# A minibinder against a fungal thioredoxin-like protein

The binder covers a mixed surface on a thioredoxin-like protein from Agaricomycetes. It includes a tryptophan beside the Cys-Gly-Pro-Cys motif, loops offering backbone groups and nonpolar side chains, a short helix with acidic residues in and near it, and part of the N-terminal region.

Target sequence: MNAILLRQAFRQTSRKANALTFQPVHSHRNALASAWQTANRSAGFRSSSVSKQQFLNASQEDFKKAISKEDSVVLVDFYADWCGPCKMLSPILEKLTDESADCRTGSGREVDLVTIDTDAHGELAAKYQVTALPTVIAFKDGEPADKFRGALPESEVRKFLERL

Starting binder: PEERVDVEEIYREMERILEEMERRRDDDDFEEGYRRIMRIFRRLLEEFDDNPVVKAYMHLLRGAHRAGSRRSFERLLEQFIELLAQ

Modelled complex:
Amino acid sequence: MNAILLRQAFRQTSRKANALTFQPVHSHRNALASAWQTANRSAGFRSSSVSKQQFLNASQEDFKKAISKEDSVVLVDFYADWCGPCKMLSPILEKLTDESADCRTGSGREVDLVTIDTDAHGELAAKYQVTALPTVIAFKDGEPADKFRGALPESEVRKFLERL
Amino acid sequence: PEERVDVEEIYREMERILEEMERRRDDDDFEEGYRRIMRIFRRLLEEFDDNPVVKAYMHLLRGAHRAGSRRSFERLLEQFIELLAQ
Repeated sequence: MNAILLRQAFRQTSRKANALTFQPVHSHRNALASAWQTANRSAGFRSSSVSKQQFLNASQEDFKKAISKEDSVVLVDFYADWCGPCKMLSPILEKLTDESADCRTGSGREVDLVTIDTDAHGELAAKYQVTALPTVIAFKDGEPADKFRGALPESEVRKFLERL
Repeated sequence: PEERVDVEEIYREMERILEEMERRRDDDDFEEGYRRIMRIFRRLLEEFDDNPVVKAYMHLLRGAHRAGSRRSFERLLEQFIELLAQ
């Protein structure tokens, strides 16, 4: 029983391993609502906004909620406590996504942070084919847009954000 | 032949290894358990054509072991066993 179902799932995952190549479903209906939201985001000229969010050690439910946010790029940091390079990268990501940071993507979007403890959520890491730690996946409009692996210095993380 | 990759026998073997590690809790048992688990993972990767899920867990388990984190290794292994049992 389990062997047949698991093999089908394993084979399906292997054959569809190109998760970063998506055709995004664009929500054009939000044009009517976006003017309303744009007015409420006027704090962009100031260095901080309460709309920035950090979900540290997030649950799967928090992850799903966070990545569905349309006006932001969400950095999802897959980490583990035993991962030395993760400990170097996490403070950089927290700094750049802190409310006091004036950090935006190249397209001008706010940057949110979600961190996923892979010791607690290994199934989620496996779903996104995380094979190295740290791995950071950028979500844009609810879909994976880009990723990087390994601890990067702040300057390289900023270059990554510039491409988003 | 179907049973070369009998998933139920694989996760039962992993469960036995995990139980042995949890019972003794010394470094020699951790190292031995690690080697046995990695051998099983290498078989799984061969049988499942470098499956990304198997590969992800193998990397995470290897990382936890390299860091000496027995707790993380055991938690990840338990999650993978549960995945196989589904």

All structures and binding outcomes described here come from prediction, and none has been measured.

In the starting design, the binder's third helix runs across target Ala126, Gln129, Thr131 and Leu133 to Trp82, while its fourth helix meets target Asp119 and Gly122. Each variant is made from, and compared with, the current lead, meaning the best design so far. Substitutions are always in the binder, as are residues not assigned to the target.

## 1. p.Ala64Tyr/p.Ala67Trp

Two alanines in the third helix, both resting against target Trp82, become large aromatics. The pair is predicted to be strongly deleterious, and the starting design remains the lead. The variant cannot be placed reliably on the target. The tryptophan probably lies too close to the helix to admit one or both rings.

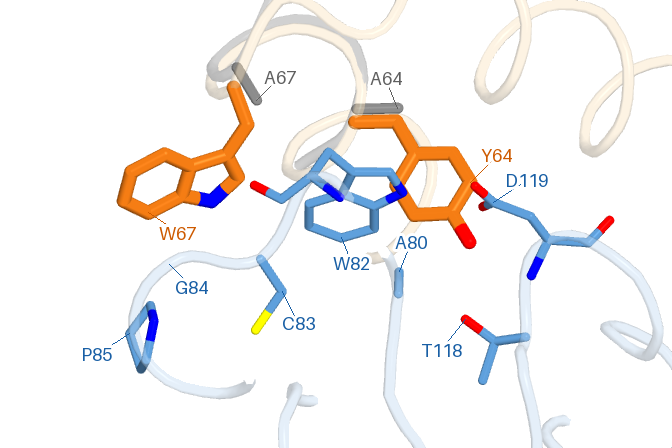
The p.Ala64Tyr/p.Ala67Trp substitutions near target Trp82, Pro85 and Asp119, with old side chains in gray, new ones in orange and target residues in blue. These views use one predicted model apiece and draw its polar contacts as dashes; only those that persist from model to model count as bonds in the text.

## 2. p.Glu2Tyr/p.Val7Met/p.Gly63Phe

Glu2 has no regular partner on the target, Val7 grazes target Leu6, and Gly63 just reaches target Trp82. Replacing all three is expected to reduce affinity sharply, so the variant is dropped. No dependable binding mode emerges. A phenyl ring in place of glycine's hydrogen may crowd the tryptophan, although the other substitutions could contribute.

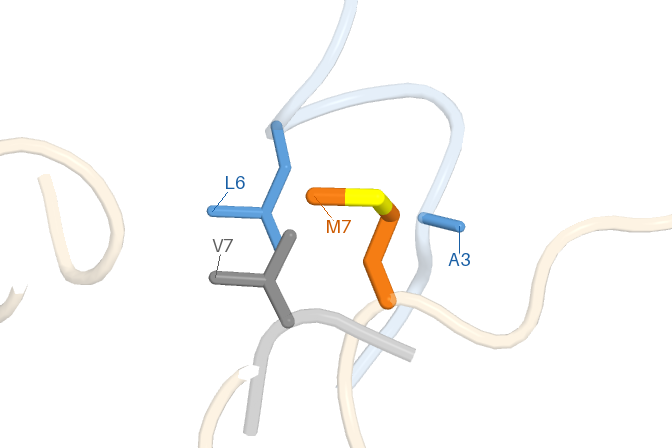
The p.Val7Met substitution beside target Ala3 and Leu6.

## 3. p.Pro52Asp/p.Tyr57Glu/p.Gln86Arg

Pro52 lies against target Gln129, and Tyr57 covers target Gly122 and Ala126 while hydrogen-bonding to the backbone of target Glu123. The terminal Gln86 makes no lasting contact. A large loss of affinity is predicted, and the lead stands. The arrangement of the complex becomes uncertain, plausibly because carboxylates replace nonpolar surface and bring negative charge near the target's glutamate.

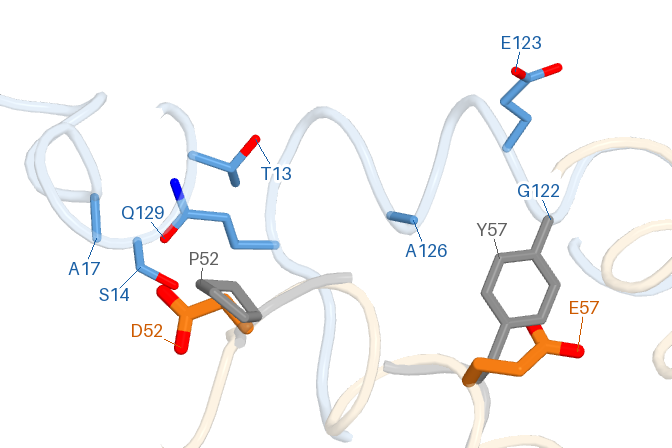
The p.Pro52Asp/p.Tyr57Glu substitutions with target Gly122, Glu123, Ala126 and Gln129.

## 4. p.Glu2Asp/p.Gln79Met

Gln79, in the fourth helix, hydrogen-bonds to the backbone of target Asp119 and Gly122, whereas Glu2 is unengaged. This variant is predicted to be highly deleterious and is discarded. It yields no trustworthy complex. Methionine resembles glutamine in size but has no side-chain hydrogen-bond donor, so it may leave the target's backbone groups unsatisfied.

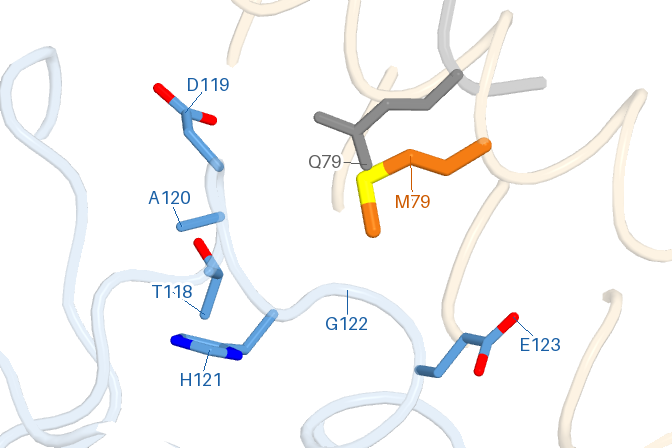
The p.Gln79Met substitution alongside target Thr118 through Glu123.

## 5. p.Gly63Met/p.Ala64Asn/p.Leu83Ile

Gly63 and Ala64 both face target Trp82, the alanine more closely, and Leu83 in the fourth helix brushes target Glu123. Together the substitutions are expected to reduce affinity greatly, and none is kept. The binder's position is left unresolved. Added bulk beside the tryptophan is again a likely cause.

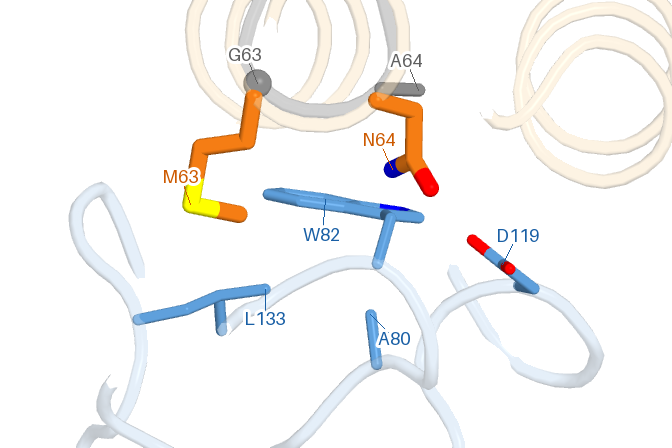
The p.Gly63Met/p.Ala64Asn substitutions near target Trp82, Asp119 and Leu133.

## 6. p.His59Ala/p.Arg75Lys

His59, in the third helix, leans on target Thr131 and hydrogen-bonds to its backbone. Arg75, in the fourth, skims target Asp119 and Ala120. The pair is predicted to be beneficial, and this variant becomes the current lead.

The binder shifts, with Ala59 still against the threonine and Lys75 lightly touching the aspartate. The histidine's hydrogen bond thus appears dispensable. A smaller side chain may let the helix settle more comfortably, but neither substitution is tested alone.

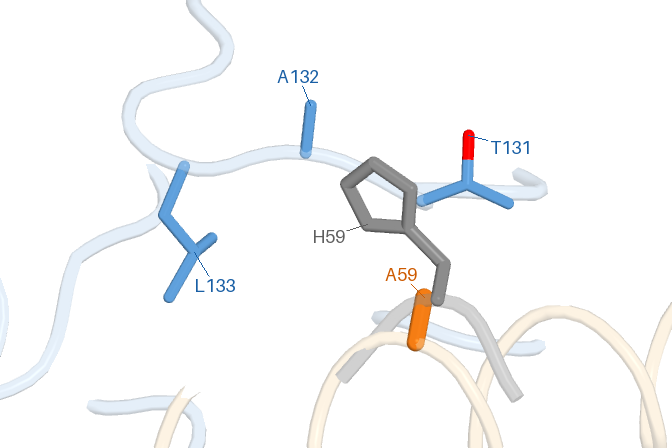
The p.His59Ala substitution with target Thr131, Ala132 and Leu133.

## 7. p.Asn51Asp/p.Arg70Ile

In the current lead, the loop residue Asn51 rests on target Phe10, and Arg70 has no consistent target contact. The substitutions are predicted to be roughly neutral and are not adopted. The binder moves so that Asp51 meets target Leu6, Phe48 meets target Asn2 and Leu83 meets target Phe10. This edge of the interface may allow several comparable arrangements.

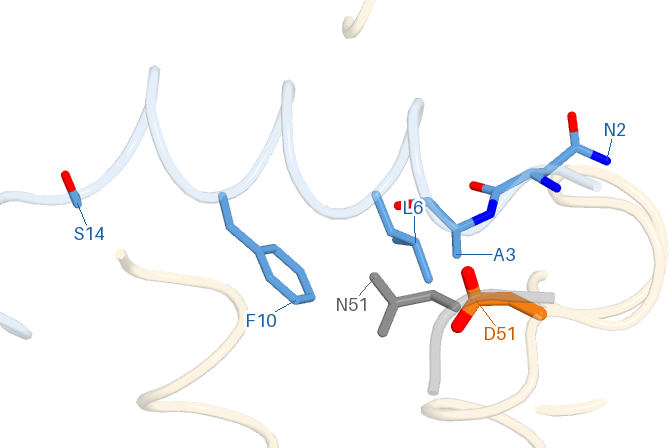
The p.Asn51Asp substitution near target Asn2, Leu6 and Phe10.

## 8. p.Asp6Glu/p.Gly63Asn

Asp6 touches and hydrogen-bonds to target Asn2, while Gly63 sits at the edge of target Trp82. Enlarging both is expected to reduce affinity severely, leaving the lead unchanged. No reliable complex is obtained. Aromatic, flexible and polar replacements for Gly63 have now fared alike, which suggests a lack of room, though each comes with other substitutions.

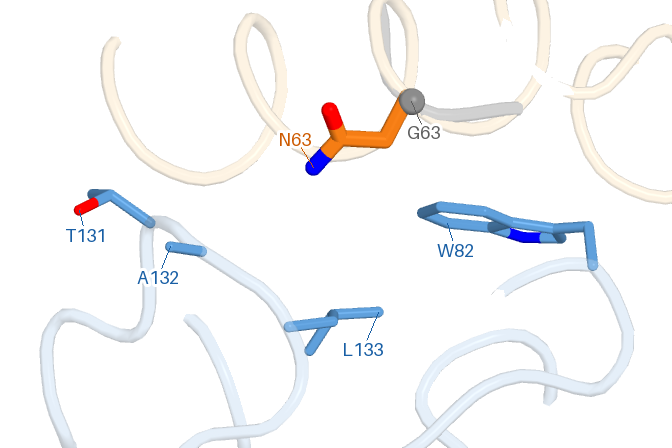
The p.Gly63Asn substitution among target Trp82, Thr131, Ala132 and Leu133.

## 9. p.Ala56Thr/p.Gln79Arg/p.Ala85Ser

Ala56, in the third helix, contacts target Ala126, and Gln79 bonds to the backbone of target Asp119 and Gly122. Ala85 has no regular partner. The combination is expected to enhance affinity, and all three substitutions are carried forward.

Thr56 fits against target Ala125, Ala126 and Val130 and hydrogen-bonds to the valine's backbone. Arg79 lies on target Ala120 and bonds to its backbone. Lys75 closes on target Asp119, while Tyr57 loses contact with target Ala126. Threonine's methyl and hydroxyl seem suited to this partly polar site, and arginine, unlike methionine, preserves a donor at position 79. Their separate contributions are unknown.

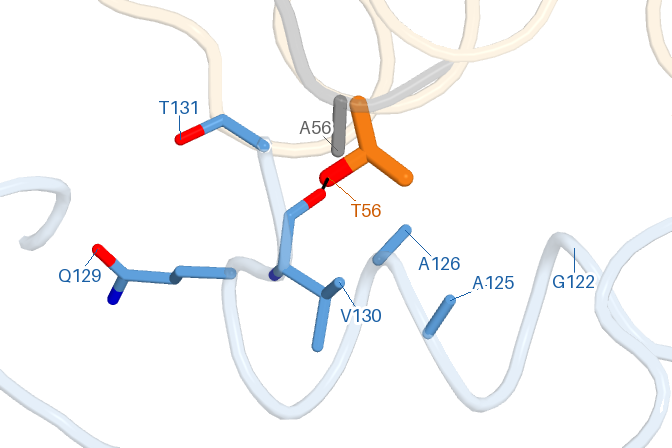
The p.Ala56Thr substitution with target Ala125, Ala126 and Val130.

## 10. p.Asn51Trp/p.Ser72Arg

Asn51 adjoins target Phe10, and Ser72, early in the fourth helix, hydrogen-bonds to target Asp119. Their replacement is predicted to be strongly deleterious and is set aside. The modelled binder finds no definite position. Arginine complements aspartate in charge but may be too long for a site that fits serine, and the new tryptophan could also interfere.

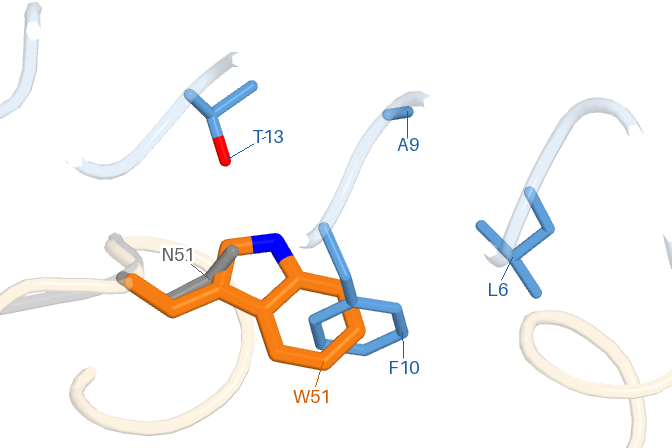
The p.Asn51Trp substitution beside target Leu6, Ala9, Phe10 and Thr13.

## 11. p.Phe48Glu/p.Tyr57Lys

The loop residue Phe48 contacts target Phe10, while Tyr57 covers target Gly122 and bonds to the backbone of target Glu123. Predicted affinity falls steeply, and the current lead is retained. The new contacts cannot be established. Position 57 has now fared poorly with either charge, so loss of aromatic surface, there or at position 48, is a reasonable explanation.

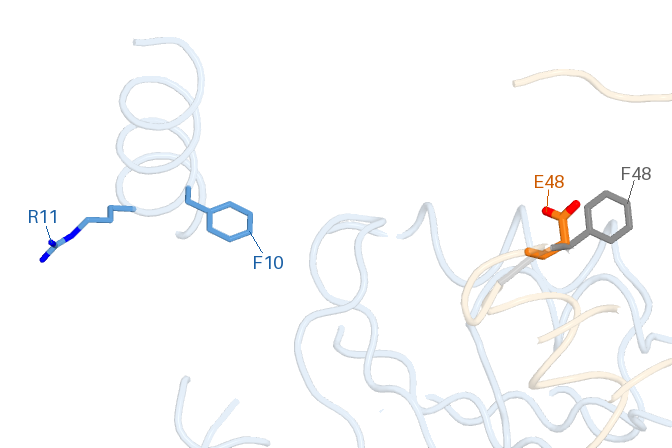
The p.Phe48Glu substitution near target Phe10 and Arg11.

## 12. p.Glu3Ser/p.Ala64Pro

Glu3 makes no persistent target contact, and Ala64 abuts target Trp82. The variant is expected to reduce affinity greatly and is not kept. Pro64 still meets the tryptophan, but the binder shifts. Thr56 loses its bond to target Val130, Leu60 leaves target Thr118, and Ser69 leaves target Trp82. Proline lacks a backbone amide hydrogen and probably distorts the third helix.

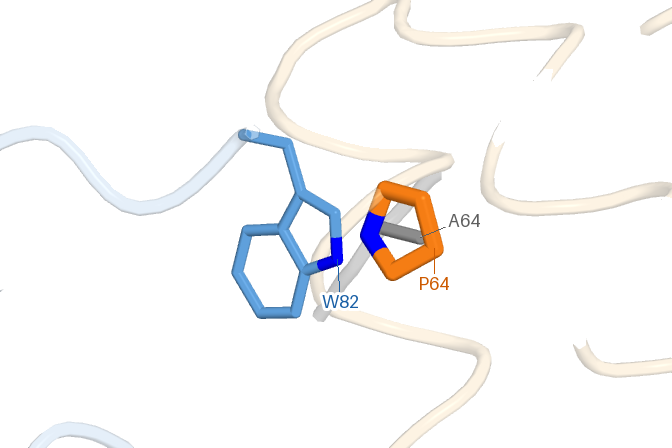
The p.Ala64Pro substitution beside target Trp82.

## 13. p.Val54Ile/p.Leu83Val

Val54, in the third helix, touches target Phe10, and Leu83 now rests on target Leu6. These conservative exchanges are predicted to be deleterious, so the lead stays. Ile54 keeps its partner, but Val83 only grazes target Glu123. Arg79 loses its bond to target Ala120, and Phe80 parts from target Phe10. The shorter valine may support the fourth helix less well, though an effect of Ile54 cannot be excluded.

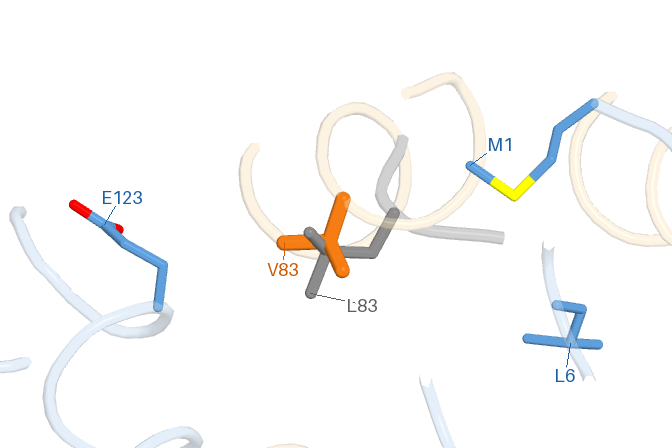
The p.Leu83Val substitution with target Met1, Leu6 and Glu123.

## 14. p.Met58Ala/p.Leu60Phe

Both positions lie in the third helix, where Met58 has no regular target partner and Leu60 contacts target Thr118 and Leu133. An enhancement of affinity is predicted, making this variant the current lead.

Phe60 keeps the leucine's partners and also reaches target Ala125, Val130 and Thr131. As the binder shifts, Tyr57 gains a hydrogen bond to the side chain of target Glu123. Pro52 releases target Gln129, and Val54 and Phe80 release target Phe10. The ring probably fills a largely nonpolar hollow more completely, although Ala58 may assist the repositioning.

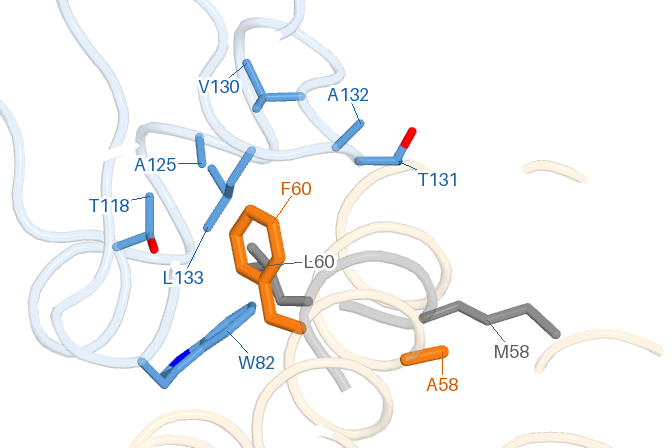
The p.Met58Ala/p.Leu60Phe substitutions with target Thr118, Ala125, Val130, Thr131 and Leu133.

## 15. p.Glu8Asp/p.Ala64Thr

Glu8, in the first helix, does not regularly engage the target, while Ala64 lies against target Trp82. The pair is predicted to be highly deleterious and is dropped. Thr64 retains the tryptophan contact, Asp8 skims target Asn2 and Ala3, and Val54 regains target Phe10, but Lys75 pulls away from target Asp119 and Ala120. The branched threonine may be what pushes the binder into this altered position.

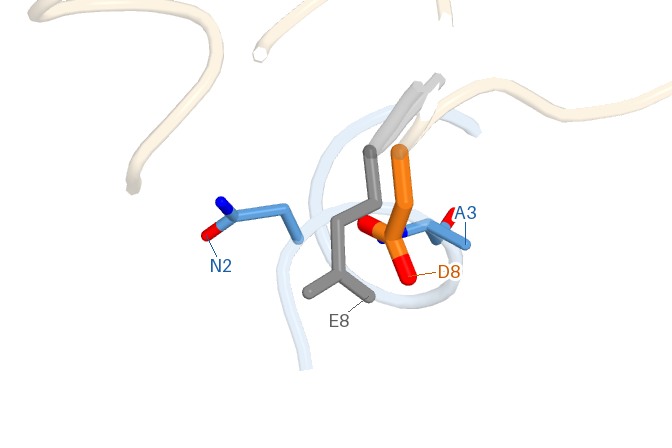
The p.Glu8Asp substitution near target Asn2 and Ala3.

## 16. p.Glu22Arg/p.Ile40Val/p.Leu83Ile

Glu22 and Ile40, in the first and second helices, lack lasting target contacts, and Leu83 now lies against target Glu123. Affinity is expected to remain about the same, and the lead is unchanged. The binder shifts, leaving Ile83 in light contact with target Phe10 and Glu123 and the other two positions still unengaged. Position 83 seems to tolerate an isomer of leucine.

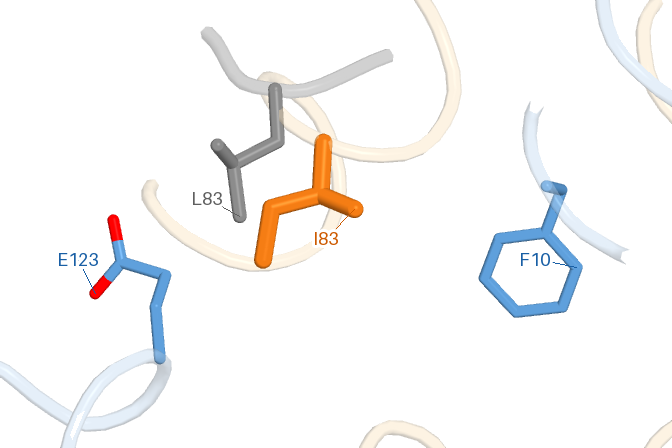
The p.Leu83Ile substitution with target Phe10 and Glu123.

## 17. p.Arg4Gln/p.Tyr57Asn

Arg4 has no consistent partner, whereas Tyr57 covers target Gly122 and bonds to both backbone and side chain of target Glu123. The variant is expected to reduce affinity sharply and is discarded. No credible placement results. Asparagine can form hydrogen bonds but probably lacks the reach and flat surface of tyrosine.

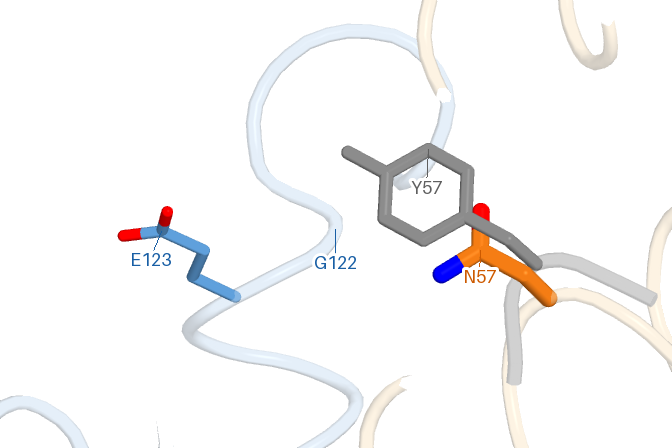
The p.Tyr57Asn substitution beside target Gly122 and Glu123.

## The final design

The best design is variant 14, which carries p.Ala56Thr/p.Met58Ala/p.His59Ala/p.Leu60Phe/p.Arg75Lys/p.Gln79Arg/p.Ala85Ser. It is predicted to bind far better than the starting design, and its interface is modelled with confidence.

Final binder: PEERVDVEEIYREMERILEEMERRRDDDDFEEGYRRIMRIFRRLLEEFDDNPVVKTYAAFLRGAHRAGSRRSFEKLLERFIELLSQ

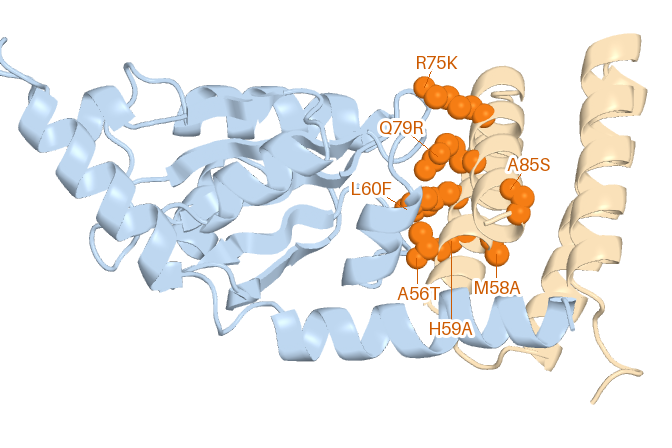
The final complex, with the target in pale blue, the binder in pale orange and side chains that differ from the start as orange spheres.

## What this target wants from a binder

The predictions favor a third helix that combines well-placed aromatics with small residues. Phenylalanine at position 60 occupies the hollow lined by target Thr118, Ala125, Val130, Thr131 and Leu133. Tyrosine at 57 offers a ring to target Gly122 and hydrogen bonding to target Glu123. Threonine at 56 joins nonpolar contact with a bond to the backbone of target Val130. Alanine suffices at 59, and Gly63, Ala64 and Ala67 leave room for target Trp82, which Ser69 also touches.

On the fourth helix, the predictions favor hydrogen-bond donors and positive charge facing the acidic patch. Ser72 bonds to target Asp119, Lys75 and Leu76 lie against it, and Arg79 forms a salt bridge with target Glu123 in the final complex. Leucines at 83 and 84 cover the rim, where contacts with the target's N-terminal region appear more interchangeable.

The predictions disfavor bulk beside target Trp82, proline or threonine at 64, charged or short replacements for Tyr57, loss of the donor at 79 and possibly a long side chain at 72. Because every variant combines substitutions, these preferences are inferences, best supported at positions 57, 63 and 64, where different replacements give the same predicted outcome.